Our starting design is a 66-residue minibinder that lays its β-sheet against the strands of the sporulation protein YqfC, from Eubacteriales.

The target: MKKKEKLNDTVMGYCECPHIHLVGSSQCVVDGLKGIVEYSRDRIKINLGKYCLVVVGSMLCINEFSPEGAVIEGDILSVEYCSD

The starting design: GARKIETEKKSGGRYIAVIEADDLERAARKARRILEAKNVEYRIFETKNKVVVFYYSAKSPIVLNL

A model of the two together, with the target as the first chain:
């Protein structure tokens, strides 16, 4: 099984963990949006409950938002998990 | 009051407003009052240096005098 693990495409098996879905380098789709820690065109840090997600890139914005999830769009350079 | 408010229209009557203010908690409280008075769906997030507001408005952006 090869590494497709970079920081972009993560499949989670259970509803206890947030699902993170990368579409190319332009969209990062997440389950739920518990909080926004940082919000700028170059850096978005969001609280997903069990951990935070940091998206770095350019022209970033949250384009779609609902109780079920949110879509971060832009030129995505990196996606990192962090605890905060 | 708020030093800067940038509002961007998204699809389907949705808006995002990014608010810079010296007193973020007060700005968030005032934004909540306005949005409640308009009876629209919204969510408000306080970050370490900004207030981020998502709301729905069928016609035009809501004026946020903060």
């Amino acid at each position: 099984m090869k590494k497709k693990e970079k920081l972009n495409d993560t499949v989670m098996g259970y509803c206890e963990c947030p699902h993170i879905h990368l579409v190319g380098s332009s969209q990062c789709v997440v389950d739920g949006l518990k909080g926004i820690v940082e919000y700028s065109r170059d850096r978005i840090k969001i609280n997903l409950g069990k951990y935070c997600l940091v998206v770095v890139g350019s022209m970033l914005c949250i384009n779609e938002f609902s109780p079920e999830g949110a879509v971060i769009e832009g030129d995505i350079l990196s996606v990192e998990y962090c605890s905060d | 009051g708020a030093r800067k408010i940038e509002t961007e229209k998204k699809s389907g009557g949705r808006y995002i407003a990014v608010i810079e203010a010296d007193d973020l908690e007060r700005a968030a409280r005032k934004a909540r009052r306005i949005l409640e008075a308009k009876n629209v769906e919204y969510r408000i997030f306080e970050t370490k240096n900004k207030v981020v507001v998502f709301y729905y408005s069928a016609k035009s952006p809501i004026v946020l005098n903060l």

Every structure and outcome here is a computed prediction, untested by experiment.

The binder's Ile16, Val18 and Val52 gather around target Tyr39, while its Phe45 and Phe54 cover a hydrophobic patch around target Ile36. A binder loop, Thr47 to Lys50, runs alongside target residues 36 to 39. From here on, residues are the binder's unless marked as the target's.

## Variant 1

We begin in the loop, with T47N+K48E+K50Y. Thr47 rests on target Ile36 and Val37, Lys48 forms a salt bridge with target Glu38, and Lys50 hydrogen-bonds to the backbone of target Tyr39. The variant scores below the start, which remains our incumbent. It has no reliable pose. Placing Glu48 near another glutamate may hurt, but the three changes cannot be separated.

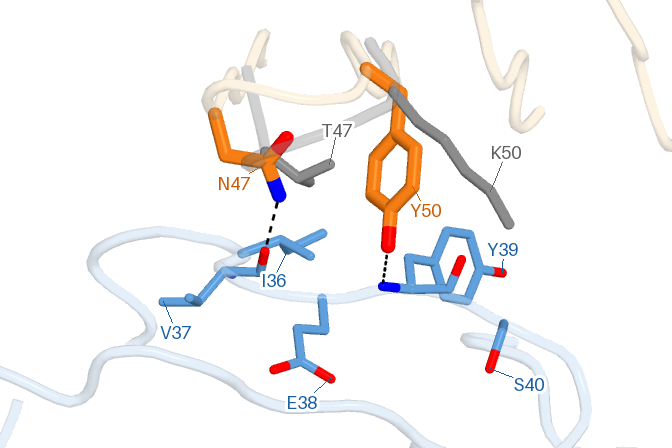
T47N and K50Y beside target residues Ile36 to Ser40, with old side chains gray, new ones orange and target residues blue. In every panel, a dashed line is a polar contact in that particular model; some don't hold up in repeat predictions, and the text doesn't count them.

## Variant 2

E8L+E46Q replaces glutamates that graze target Arg41 and Ile36, respectively. The pair is predicted to be deleterious. Its placement is uncertain, though losing a negative charge near the arginine could contribute.

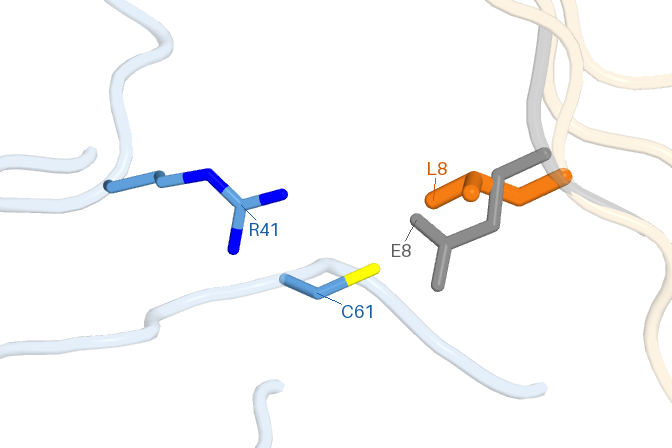
E8L with target Arg41 and Cys61.

## Variant 3

V18I adds one carbon to a side chain lying against target Tyr39. The change is predicted to be neutral, and we keep valine. No dependable pose emerges, but the position seems to tolerate a little more bulk.

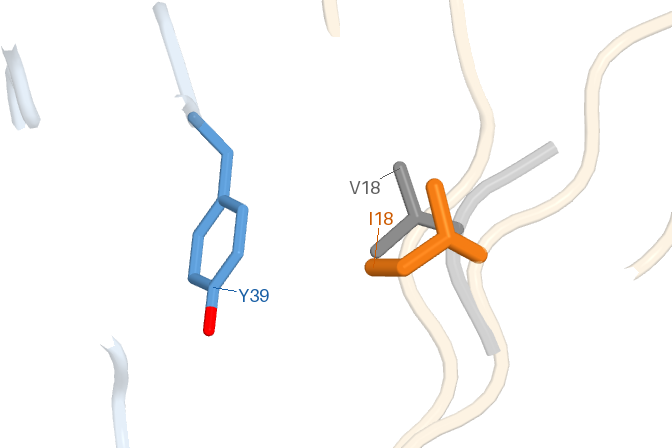
V18I beside target Tyr39.

## Variant 4

F45L removes the ring covering target Leu33, Gly35 and Ile36. This is a poorer predicted binder, without a settled pose. Perhaps leucine gives up the ring's broad contact and offers nothing in exchange.

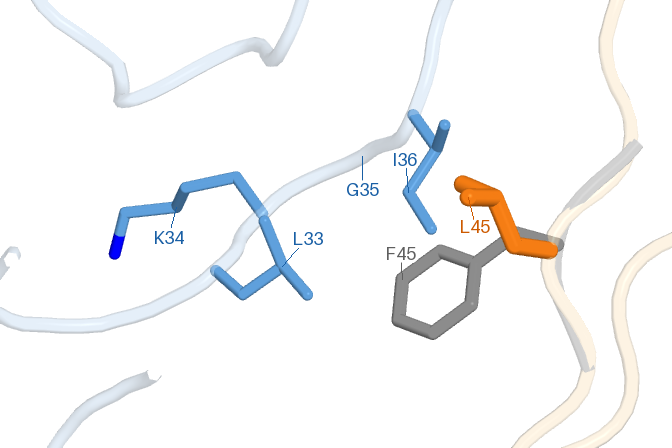
F45L overlaid on the incumbent's pose, with target Leu33 to Ile36.

## Variant 5

With K50V, we replace the lysine that hydrogen-bonds to the backbone of target Tyr39. The change is computed to be favorable, giving a new incumbent. Val50 only brushes that tyrosine, but Asn49 now bonds to its backbone, and Lys48 gains a backbone-to-backbone hydrogen bond with target Val37. Valine favors extended conformations, so it may help align the loop with the target strand.

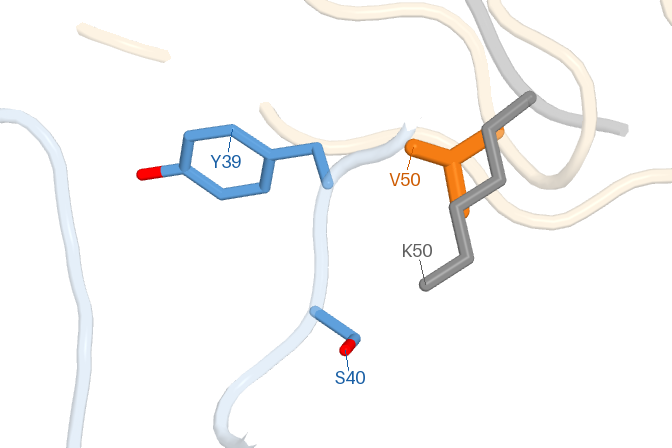
K50V with target Tyr39 and Ser40.

## Variant 6

T47Y puts a ring where threonine meets target Ile36 and Val37. It scores far below the incumbent. The binder cannot be placed reliably, plausibly because tyrosine is too large for this spot.

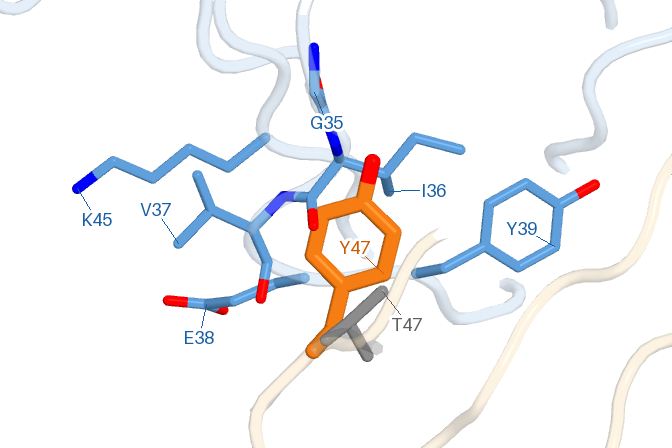
T47Y overlaid on the incumbent's pose, with target Gly35 to Tyr39 and Lys45.

## Variant 7

Next is N49H+F54K. Asn49 bonds to the backbone of target Tyr39, and Phe54 sits against target Ile36, Ile62 and Phe65. Together the changes are predicted to be very harmful. There is no trustworthy pose; burying lysine in a hydrophobic patch is a likely cost, though losing the asparagine may matter too.

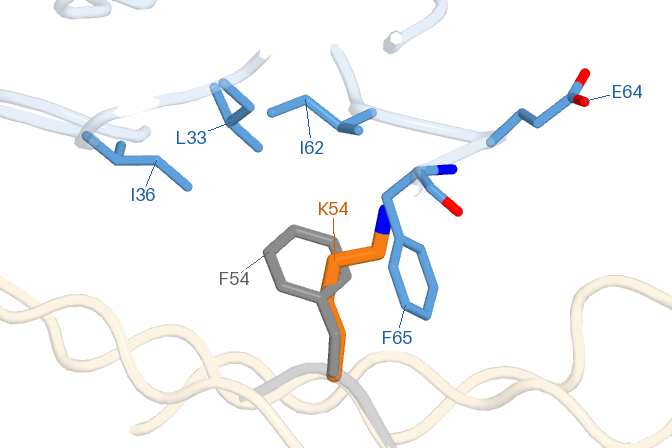
F54K overlaid on the incumbent's pose, near target Ile36, Ile62 and Phe65.

## Variant 8

E46W enlarges a residue that only skims target Ile36. The change is computed to be unfavorable. Tryptophan makes the same glancing contact, and Arg14 gains a salt bridge with target Glu64, so the contacts do not explain the result.

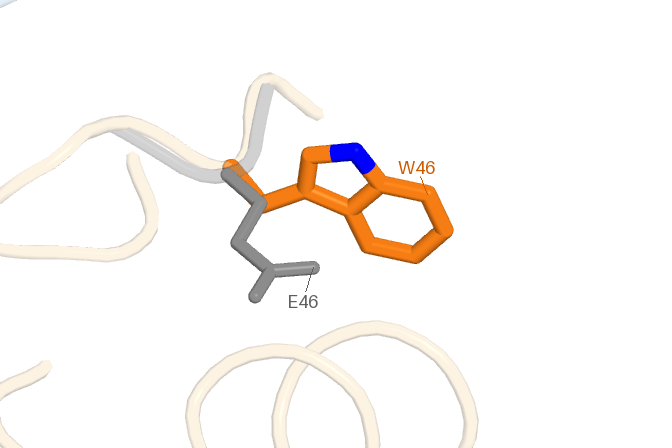
E46W, with no target residue near enough to draw.

## Variant 9

E46W+K48N+N49L combines that tryptophan with changes to Lys48, which holds target Val37 and Glu38, and Asn49, which bonds to target Tyr39. The result is a much poorer predicted binder, with no clear pose. Losing the loop's polar side-chain contacts probably adds to the tryptophan's cost.

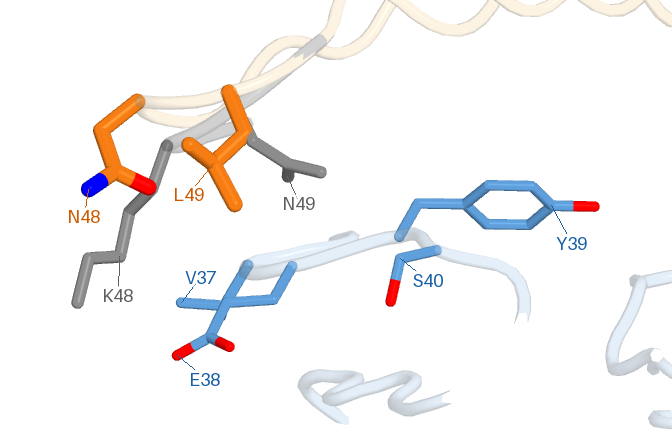
K48N and N49L overlaid on the incumbent's pose, with target Val37 to Ser40.

## Variant 10

Y15F takes the hydroxyl off a tyrosine that just reaches target Phe65. It is predicted to be harmless but no help, and the incumbent stays. Phe15 has no lasting target contact, suggesting a peripheral position.

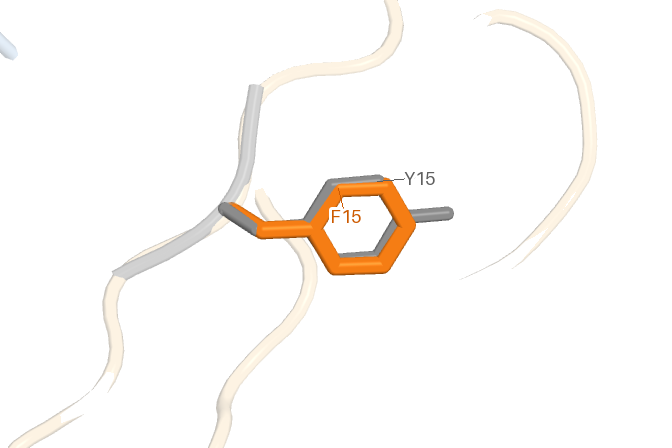
Y15F, with no target residue within drawing range.

## Variant 11

In K10L+K48R, two lysines go. Lys10 touches and hydrogen-bonds to target Asn63, while Lys48 engages target Val37 and Glu38. This variant scores above the incumbent and replaces it. Leu10 leans on target Asn63 without the hydrogen bond, and Arg48 preserves both the backbone bond and the salt bridge. Leucine's packing or arginine's broader charged group might help, but neither is tested alone.

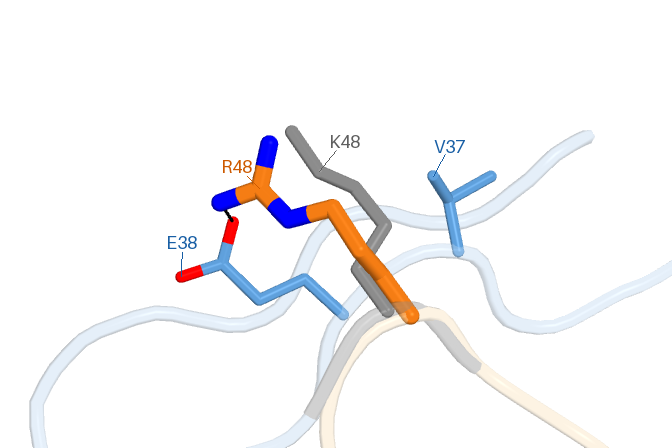
K48R with target Val37 and Glu38.

## Variant 12

T7I+S11R+F45E alters two residues without steady target contacts, plus the phenylalanine on target Gly35 and Ile36. The combination is predicted to be deleterious. Arg11 pairs with target Glu64, while Glu45 bonds to the backbone of target Ile36 and reaches target Phe65. Arg43 also bonds to the backbone of target Pro67, but Val52 loses target Ile36. These contacts, mostly gains, offer no clear explanation.

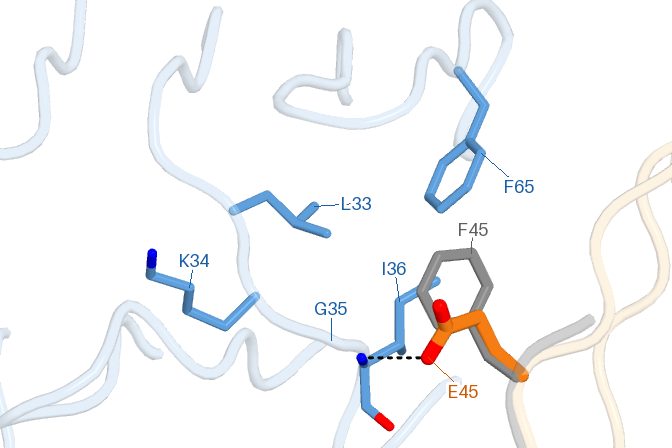
F45E with target Leu33 to Ile36 and Phe65.

## Variant 13

Now consider E6D+I16V+E46R. Glu6 has no steady partner, Ile16 presses on target Tyr39, and Glu46 grazes target Ile36. This set is computed to be strongly unfavorable. Val16 only skims target Tyr39, Cys61 and Ile62, while the other two positions gain nothing. Thinner packing at 16 is a plausible cause, though not an isolated one.

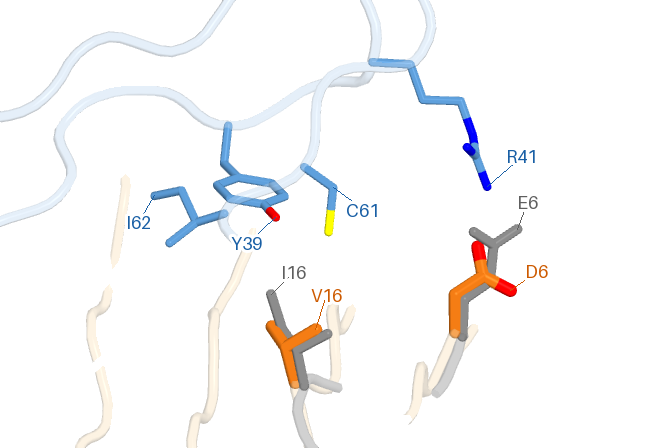
I16V and E6D with target Tyr39, Arg41, Cys61 and Ile62.

## Variant 14

F45P puts proline into the strand facing target Gly35 and Ile36. It scores far below the incumbent. No reliable pose results, and proline, which lacks a backbone NH, probably disrupts the strand.

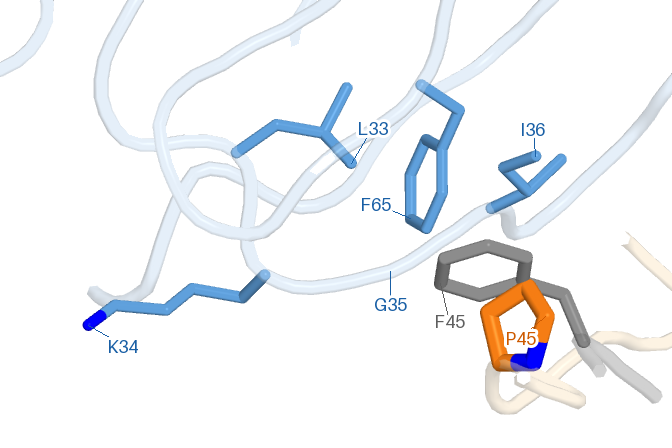
F45P with target Leu33 to Ile36 and Phe65.

## Variant 15

V18F+E46W introduces rings where Val18 meets target Tyr39 and Glu46 brushes target Ile36. We get a far poorer predicted binder, whose placement is uncertain. E46W is already unfavorable alone, and phenylalanine may overfill a space that tolerates isoleucine.

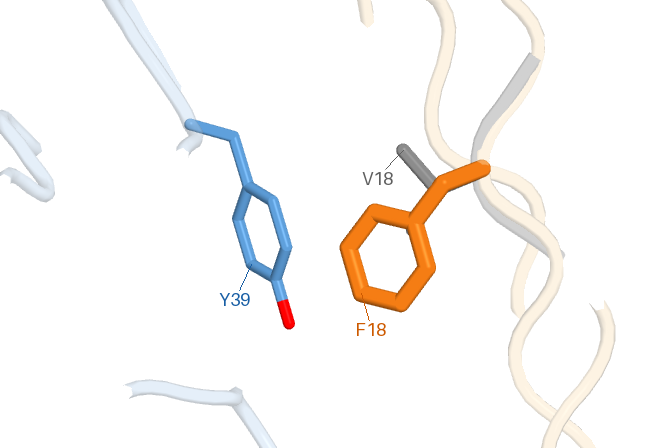
V18F overlaid on the incumbent's pose, beside target Tyr39.

## Variant 16

S11R+F45E+V63E again replaces the ring on target Gly35 and Ile36; neither Ser11 nor Val63 has a steady target contact. The set is predicted to be beneficial and is carried forward. Arg11 pairs with target Glu64. Glu45 bonds to the backbone of target Ile36 and lies against that residue and target Phe65, while Val52 loses target Ile36.

Compared with variant 12, the only differences are keeping Thr7 and adding Glu63. Neither position steadily touches the target, so the reversal may reflect the binder's own fold or charge.

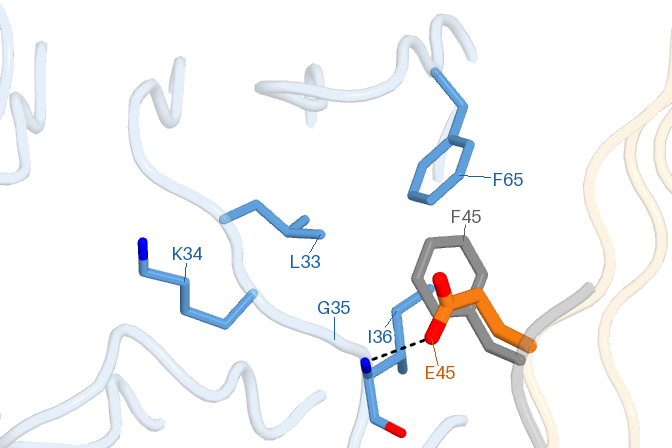
F45E beside target Leu33 to Ile36 and Phe65.

## Variant 17

I16M+I44V+S60G changes the isoleucine on target Tyr39 and two residues with no lasting target contact. It is predicted to be harmful. Met16 still meets the tyrosine, but Arg11 loses its bridge to target Glu64. Val44 and Gly60 remain out of contact and might loosen the binder's fold.

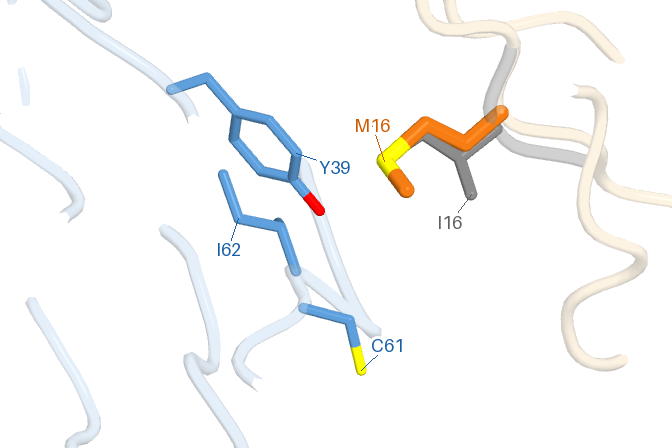
I16M with target Tyr39, Cys61 and Ile62.

## Variant 18

I16M+V18I+V52L changes three residues that all rest on target Tyr39. This is a better predicted binder, and it becomes the incumbent. All three keep the tyrosine, Met16 extends to target Cys61 and Ile62, and Leu52 reaches target Ile36 as Phe54 leaves it. Elsewhere, Val50 settles onto target Tyr39, Arg43 meets target Pro67, and Arg11 switches from target Glu64 to Glu73. The longer side chains probably fill the interface better, though the credit belongs to the group.

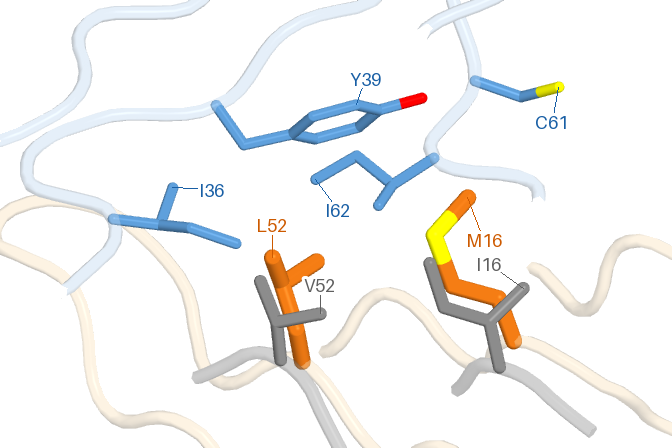
I16M and V52L with target Ile36, Tyr39, Cys61 and Ile62.

## What this target wants

Variant 18 is the best design overall and a far better predicted binder than the start. It carries K10L+S11R+I16M+V18I+F45E+K48R+K50V+V52L+V63E.

Its sequence: GARKIETEKLRGGRYMAIIEADDLERAARKARRILEAKNVEYRIEETRNVVLVFYYSAKSPIELNL

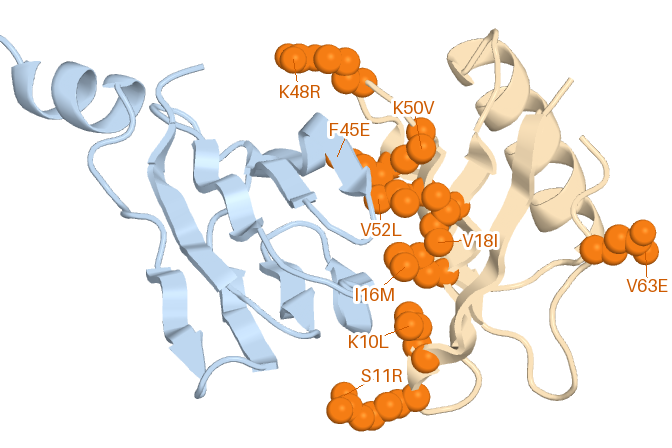
The final complex, with the target pale blue, the binder pale orange and side chains that differ from the start as orange spheres.

In this confidently modelled interface, the predictions favor a fitted hydrophobic center: Met16, Ile18 and Leu52 around target Tyr39, and Phe54 on target Ile62 and Phe65. Along target residues 36 to 39, they favor hydrogen bonds to the backbone, supplied by Glu45, Asn49 and the main chain of residue 48. That loop does best with a compact threonine at 47, a positive side chain at 48 facing target Glu38, and valine at 50, the only retained change predicted to help on its own. At the rim, the favored design matches charges, with Glu6 and Glu8 against target Arg41, and Arg11 against target Glu73.

The predictions argue against proline or leucine at 45, tryptophan at 46 and tyrosine at 47. Less certainly, because these changes come in groups, they discourage shrinking residue 16, putting a ring at 18, charging 54, or giving up the polar contacts of 48 and 49.